Student: A tryptophan sits among acidic residues at this site on acyl carrier protein from Enterobacterales. What does a nanobody need to bind there?

The target is: MDFNGILALLTDIGIPEEVLGDADGSWHLRSDLALSSAETVALQAQLQPLVGGPVSLWGGQDFTLDDLVALVNGTEKAGVS

The starting binder, numbered sequentially rather than by an antibody scheme, is: QVQLVQSGGGLVQAGGSLRLSCAASVRAFRFLNLGWYRQAPGKQRELVADIDTYDRTNYADSGKGRFTISRDNAKNTVYLQMNRLKPEDTAVYYCHAQPFYSDGPEAWGQGTQVTVSS

Co-folded model of the target and the binder:
């Protein structure tokens, strides 16, 4: 799955294509896209079958869109804490 | 975690002017509905003015004709220009932001005191 695939997931959870048209891989979920708690939960649910395991977007780390691409492509298979 | 940092405010004599500023550190700023609220001692917080993502504005009757809200998307900043200030305008003023596409976390500035003396 590439960057455009991540954008499609965000569209599916309700983020308008207009907003995503400004975005690139460096944008953060919270500090740039201002995702709500409900949107974060929806995104986790969309990512879980793609990752093949539990996904947590909560906590101190504000993930970028590039981070999500890496997560889905399996470059972070270890480190489930 | 949209953060809103306010500036402006202070003490001014009746008839004077102040300009309030509120800066956000979010790249989706142009998609925020923005507003200014105020709260006087012993009163509920009330809307003063808002501006949407199409630059459409609304004003409360108390400031209509004297107050102007504007946004500068290049600077990620929303402004409230307050002219012909009255003692009744004395309050803590708060800026407010919410993405038009989400009913998620709204953001509030820290508040700034405006005091209008006669």
């Amino acid at each position: 799955m590439d960057f455009n695939g991540i954008l499609a997931l965000l569209t599916d959870i309700g983020i308008p294509e207009e907003v995503l048209g400004d975005a690139d891989g460096s944008w953060h979920l919270r500090s740039d896209l201002a995702l709500s708690s409900a949107e974060t939960v929806a995104l986790q649910a969309q990512l879980q079958p793609l990752v093949g395991g539990p996904v947590s977007l909560w906590g101190g780390q504000d993930f970028t869109l590039d981070d999500l691409v890496a997560l889905v492509n399996g470059t972070e298979k270890a480190g489930v804490s | 975690q949209v953060q809103l940092v306010q500036s402006g405010g202070g003490l001014v004599q009746a008839g004077g002017s102040l300009r309030l500023s509120c800066a956000a550190s979010v790249r989706a700023f142009r998609f925020l509905n923005l507003g200014w609220y105020r709260q006087a001692p012993g009163k509920q917080r009330e809307l003063v003015a808002d501006i949407d993502t199409y630059d459409r504005t609304n004003y409360a009757d108390s400031g209509k004709g004297r107050f102007t809200i504007s946004r500068d998307n290049a600077k990620n900043t929303v402004y409230l220009q307050m002219n012909r200030l009255k003692p009744e305008d004395t309050a803590v003023y708060y800026c407010h932001a919410q993405p038009f596409y989400s009913d998620g976390p709204e953001a509030w500035g820290q508040g700034t005191q405006v005091t209008v003396s006669s």

Tutor: Every structure and binding effect here is predicted; none is measured. Each variant is made from, and compared with, the best design so far, the template.

Student: Binder Arg30, in CDR1, forms a salt bridge with target Asp22. How does predicted affinity respond to p.Arg30Phe?

Tutor: It falls. No reliable pose emerges, but phenylalanine cannot pair with an acid, which probably explains the loss.

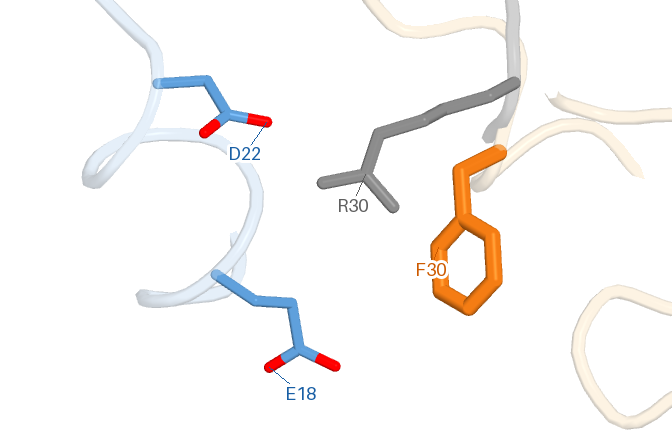
The change p.Arg30Phe is shown with the old side chain gray, the new one orange, and target Glu18 and Asp22 blue. In every panel, a dashed line is a polar contact in that particular model; the discussion ignores those that don't recur across predictions.

Student: In CDR3, Ser102 hydrogen-bonds to target Glu39, and Gly104 grazes target Ser36. What do p.Ser102Lys and p.Gly104Ala, with p.Arg30Asn, do to the interaction?

Tutor: They are predicted to loosen it, and the pose is uncertain. Losing the arginine's charge may matter again, but the three effects are inseparable.

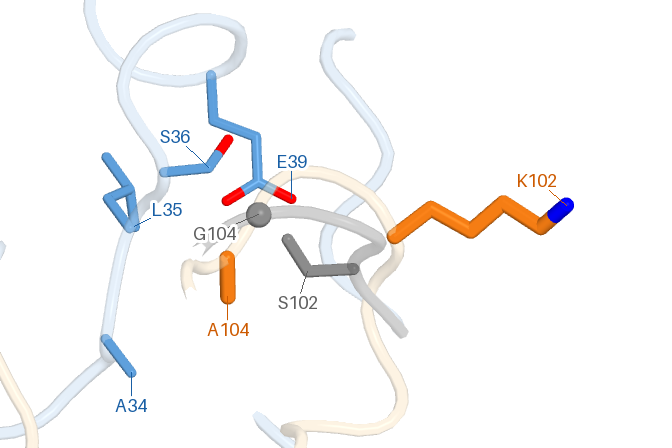
Overlaid on the template's pose, p.Ser102Lys and p.Gly104Ala appear with target Ser36 and Glu39.

Student: Phe31, in CDR1, rests against target Glu18, Val19 and Asp22. Is p.Phe31Met likely to harm binding?

Tutor: Yes, harm is predicted. The binder's placement is unclear; perhaps a flexible chain covers this helix less well than a flat ring.

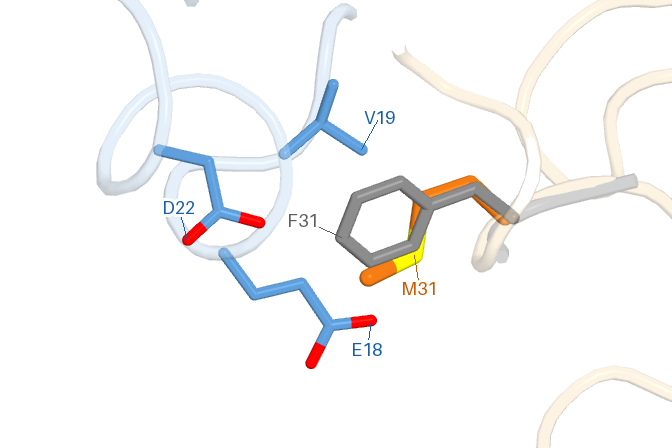
Here p.Phe31Met appears with target Glu18, Val19 and Asp22.

Student: Tyr101, in CDR3, lies against target Ile15, Pro16 and Val19 and hydrogen-bonds to the Leu33 backbone. Would binding be better or worse after p.Tyr101Asn?

Tutor: Worse, by prediction, with no dependable pose. Small, polar asparagine probably suits that hydrophobic patch poorly.

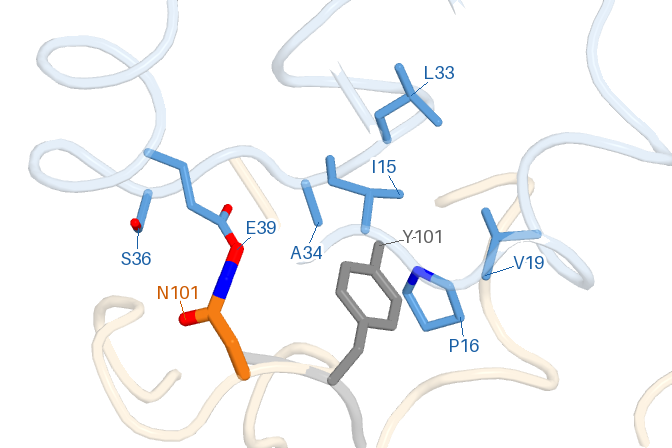
Target Ile15, Pro16, Val19 and Leu33 accompany p.Tyr101Asn.

Student: How does predicted affinity respond when p.Tyr101Met replaces the same ring?

Tutor: It falls, and the pose is again unresolved. Hydrophobicity alone seems insufficient; ring shape or hydrogen bonding may also count.

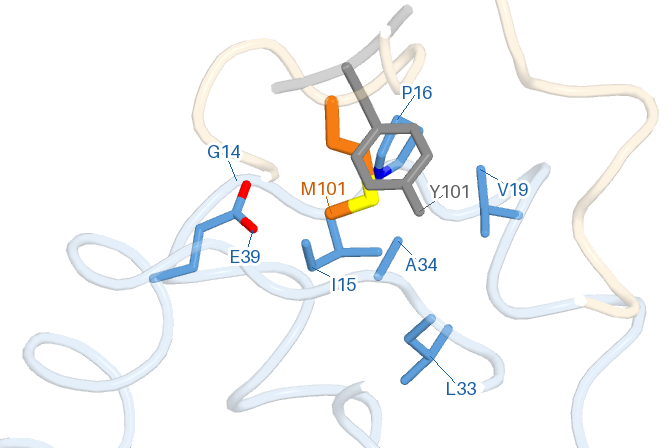
Overlaid on the template's pose, p.Tyr101Met appears with target Ile15, Pro16 and Val19.

Student: Pro105, in CDR3, sits against target Ser36. What does p.Pro105Ser do to the interaction?

Tutor: It tightens the modelled interaction, and this variant becomes the template. Serine hydrogen-bonds to the backbone of target Ala34, which proline cannot do, plausibly securing that target loop.

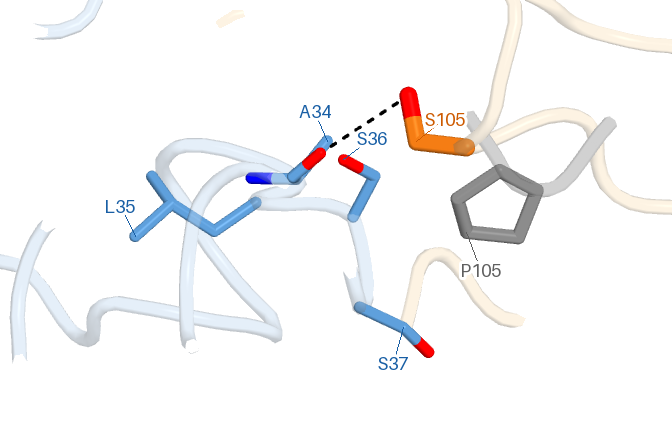
Here p.Pro105Ser appears with target Ala34 and Ser36.

Student: Binder Asp103 has no steady target contact, and Gly104 only brushes target Ser36. Are p.Asp103Asn and p.Gly104Val likely to be harmful?

Tutor: Yes, severe harm is predicted. Without a trustworthy pose, contacts cannot explain it. CDR3 may need glycine's flexibility, though either change could be responsible.

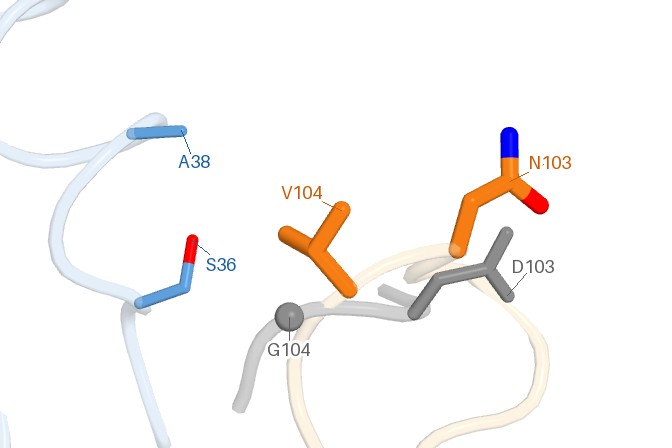
Target Ser36 and Ala38 accompany p.Asp103Asn and p.Gly104Val.

Student: In CDR1, Val26 touches target Ser31 and Asp32. Binder Arg27 lies against target Trp27, hydrogen-bonds to Ser26 and forms a salt bridge with Asp32. Better or worse after p.Val26Ala and p.Arg27Lys?

Tutor: Better, by prediction, and both carry forward. Lysine keeps the tryptophan contact and salt bridge without the bonds to target Ser26, while alanine makes only glancing contact. These reduced contacts do not explain the gain.

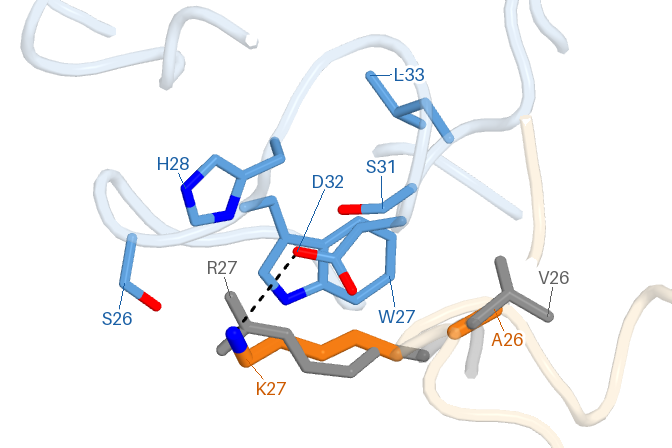
Here p.Val26Ala and p.Arg27Lys appear with target Ser26, Trp27, Ser31 and Asp32.

Student: Binder Lys27 now pairs with target Asp32, binder Phe31 covers the helix, and binder Ser105 bonds to target Ala34. What happens to predicted affinity with p.Lys27Arg, p.Phe31Tyr and p.Ser105Pro?

Tutor: It falls sharply. Arginine regains target Ser26, and tyrosine bonds to target Asp22 and the Glu18 backbone, but proline loses the Ala34 bond. Undoing the helpful serine probably contributes.

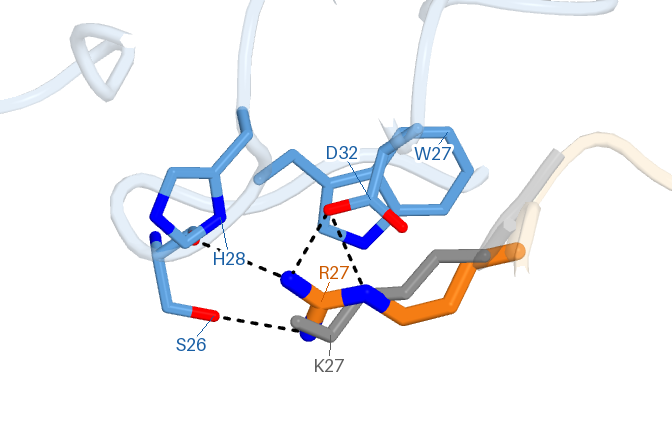
Target Ser26, Trp27 and Asp32 accompany p.Lys27Arg.

Student: Phe100, in CDR3, contacts target Pro16, Glu18 and Val19. What does p.Phe100Tyr do to the interaction?

Tutor: It is predicted to tighten it, and joins the template. The ring keeps its contacts while the added hydroxyl hydrogen-bonds to target Glu18, the likely source of the gain.

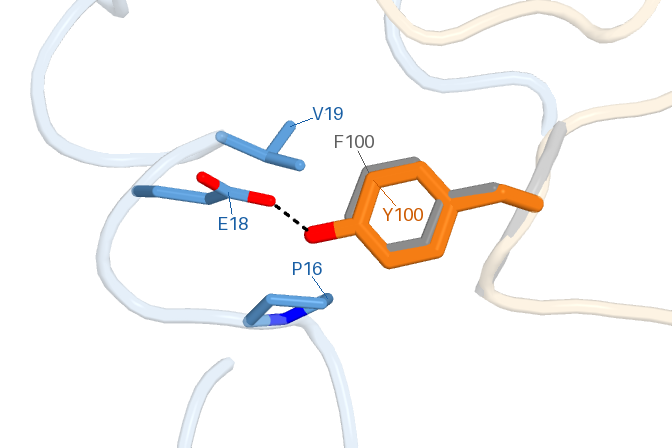
Here p.Phe100Tyr appears with target Pro16, Glu18 and Val19.

Student: Binder Lys27 and Ala28 both touch target Trp27, and the alanine bonds backbone to backbone with target Asp32. Are p.Lys27Asn and p.Ala28Met likely to be harmful?

Tutor: Yes, the predicted loss is large. Asparagine trades the salt bridge for a hydrogen bond; methionine reaches target Val19 but loses the backbone bond. A poorer hold on target Asp32 is a plausible cause.

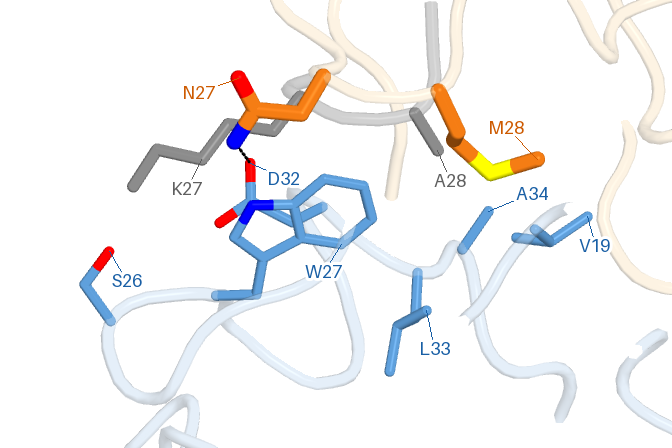
Target Val19, Trp27 and Asp32 accompany p.Lys27Asn and p.Ala28Met.

Student: Binder Phe31 still covers target Glu18, Val19 and Asp22. Would binding be better or worse after p.Phe31Leu?

Tutor: Far worse, by prediction, with no convincing pose. As with methionine, a nonaromatic side chain seems a poor substitute.

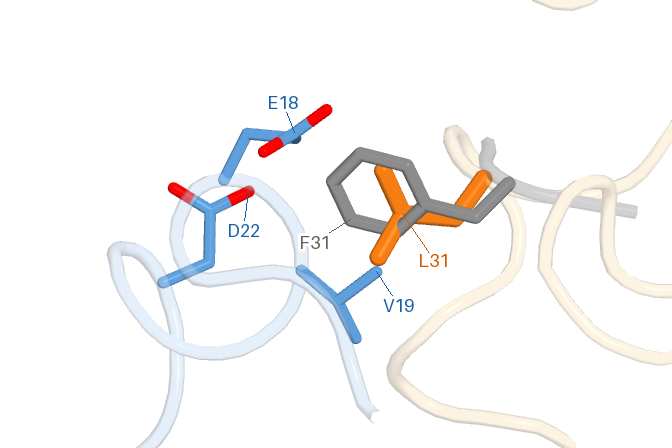
Here p.Phe31Leu appears with target Glu18, Val19 and Asp22.

Student: How does predicted affinity respond to p.Phe31Leu together with p.Ala28Ser, at the alanine touching target Trp27 and Asp32?

Tutor: It drops steeply, and the placement is uncertain. Leucine alone already does that, so serine's effect is unknown.

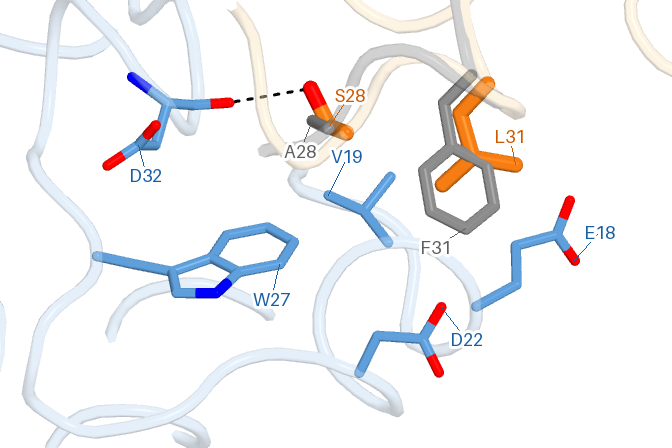
Target Val19, Asp22, Trp27 and Asp32 accompany p.Ala28Ser and p.Phe31Leu.

Student: The binder has Phe31 on the helix, Tyr101 on the hydrophobic patch and Asp103 without a steady partner. What do p.Phe31Tyr, p.Tyr101Trp and p.Asp103Gly do to the interaction?

Tutor: They tighten the modelled interaction, giving a new template. Tyr31 adds hydrogen bonds to target Asp22 and the Glu18 backbone. Trp101 keeps the patch and bonds to target Glu39 instead of Leu33. The Gly103 backbone bonds to target Ser36. Rings that donate hydrogen bonds may suit this acidic surface, but no single change earns the credit, and Tyr31 also appears in a losing variant.

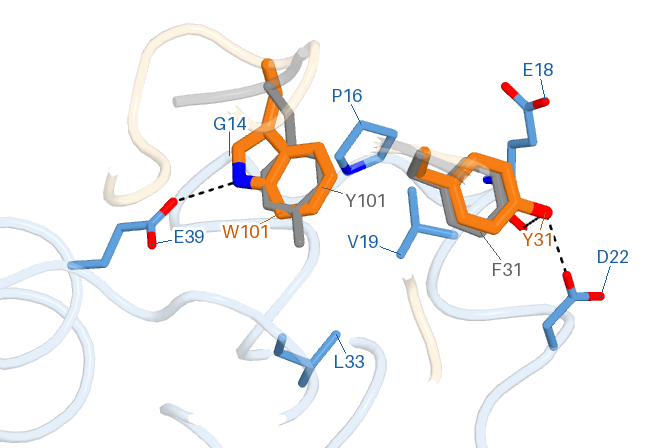
Here p.Phe31Tyr and p.Tyr101Trp appear with target Glu18, Val19, Asp22 and Glu39.

Student: Binder Lys27 retains its contact with target Trp27 and salt bridge to Asp32. Is p.Lys27His likely to be harmful?

Tutor: Yes, weaker binding is expected. Histidine, usually neutral, makes a hydrogen bond in place of the salt bridge, and binder Ala28 loses its backbone bond. Positive charge seems valuable here.

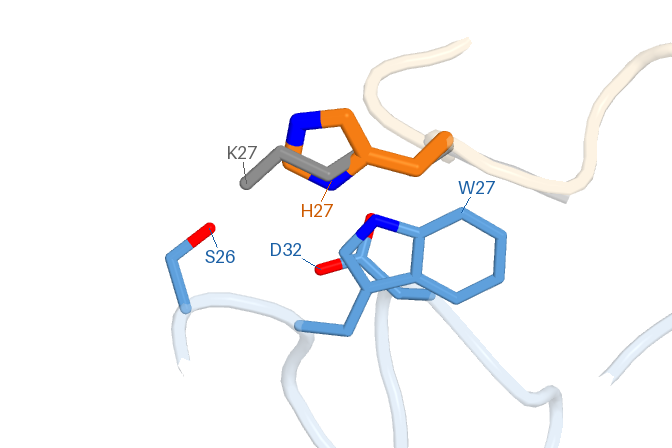
Target Ser26, Trp27 and Asp32 accompany p.Lys27His.

Student: Take that lysine again, and binder Gly104, which skims target Ala34, Ser36 and Glu39. Better or worse after p.Lys27Arg and p.Gly104Val?

Tutor: Much worse, by prediction. Arginine keeps the salt bridge and adds bonds to target Ser26, but binder Gly103 loses its bond to target Ser36, and binder Tyr100 leaves target Val19. Valine may distort CDR3, although its effect is not isolated.

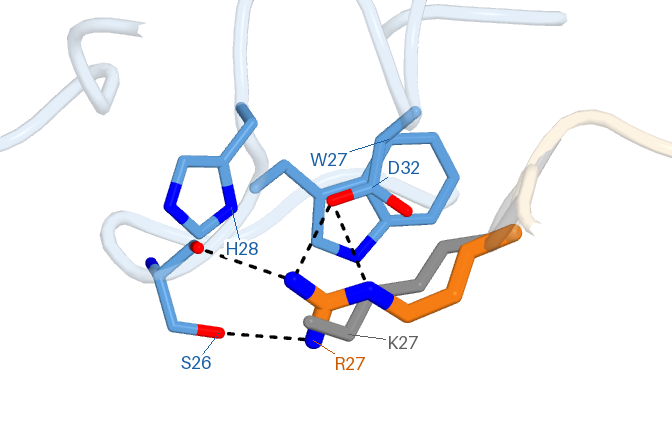
Here p.Lys27Arg appears with target Ser26, Trp27 and Asp32.

Student: Binder Trp101 covers target Ile15, Pro16 and Val19 and bonds to Glu39. What happens to predicted affinity with p.Trp101Val?

Tutor: It falls sharply. Valine makes no stable contact, probably being too short to reach the patch, and binder Tyr100 shifts its hydrogen bond from target Glu18 to Glu39.

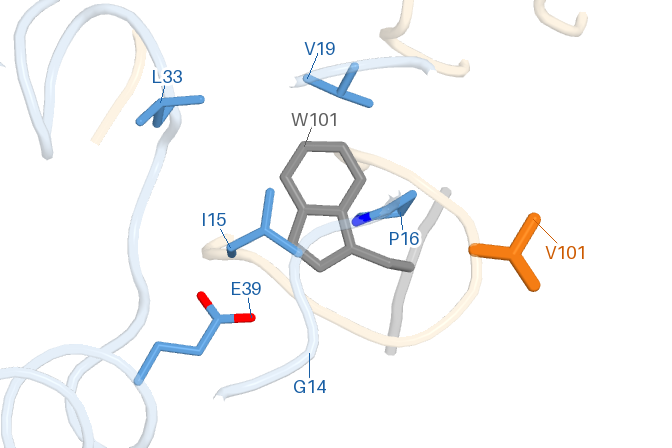
Target Ile15, Pro16, Val19 and Glu39 accompany p.Trp101Val.

Student: Which design is best overall?

Tutor: The template carrying p.Val26Ala, p.Arg27Lys, p.Phe31Tyr, p.Phe100Tyr, p.Tyr101Trp, p.Asp103Gly and p.Pro105Ser. It is predicted to bind far better than the start, with a confidently modelled interface.

Its sequence is: QVQLVQSGGGLVQAGGSLRLSCAASAKAFRYLNLGWYRQAPGKQRELVADIDTYDRTNYADSGKGRFTISRDNAKNTVYLQMNRLKPEDTAVYYCHAQPYWSGGSEAWGQGTQVTVSS

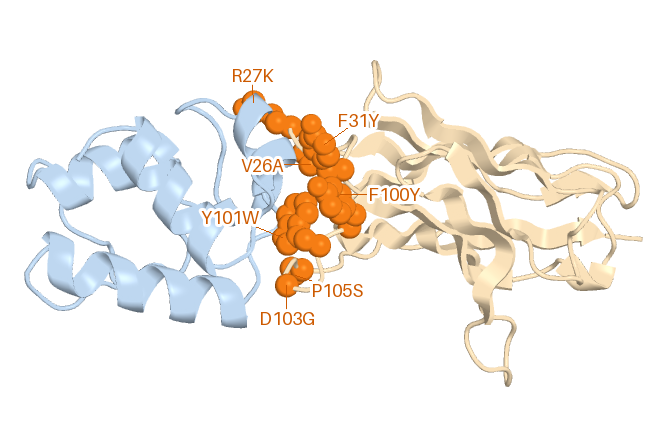
The whole complex shows the target pale blue, the binder pale orange, and side chains differing from the start as orange spheres.

Student: So what does this target want from a binder?

Tutor: In CDR1, the predictions favor positive charges facing acids: Lys27 against target Asp32, and Arg30 against target Asp22. They also favor keeping small Ala28 beside target Trp27, and an aromatic ring at binder position 31.

In CDR3, they favor Tyr100 and a large aromatic at 101, covering target Pro16 and Val19 while hydrogen-bonding to nearby glutamates, with Ser105 holding the target's Ala34 backbone.

They argue against neutral residues at binder positions 27 and 30, and nonaromatic ones at 31 and 101. Gly104 is probably best kept, though its replacements appear only alongside other changes.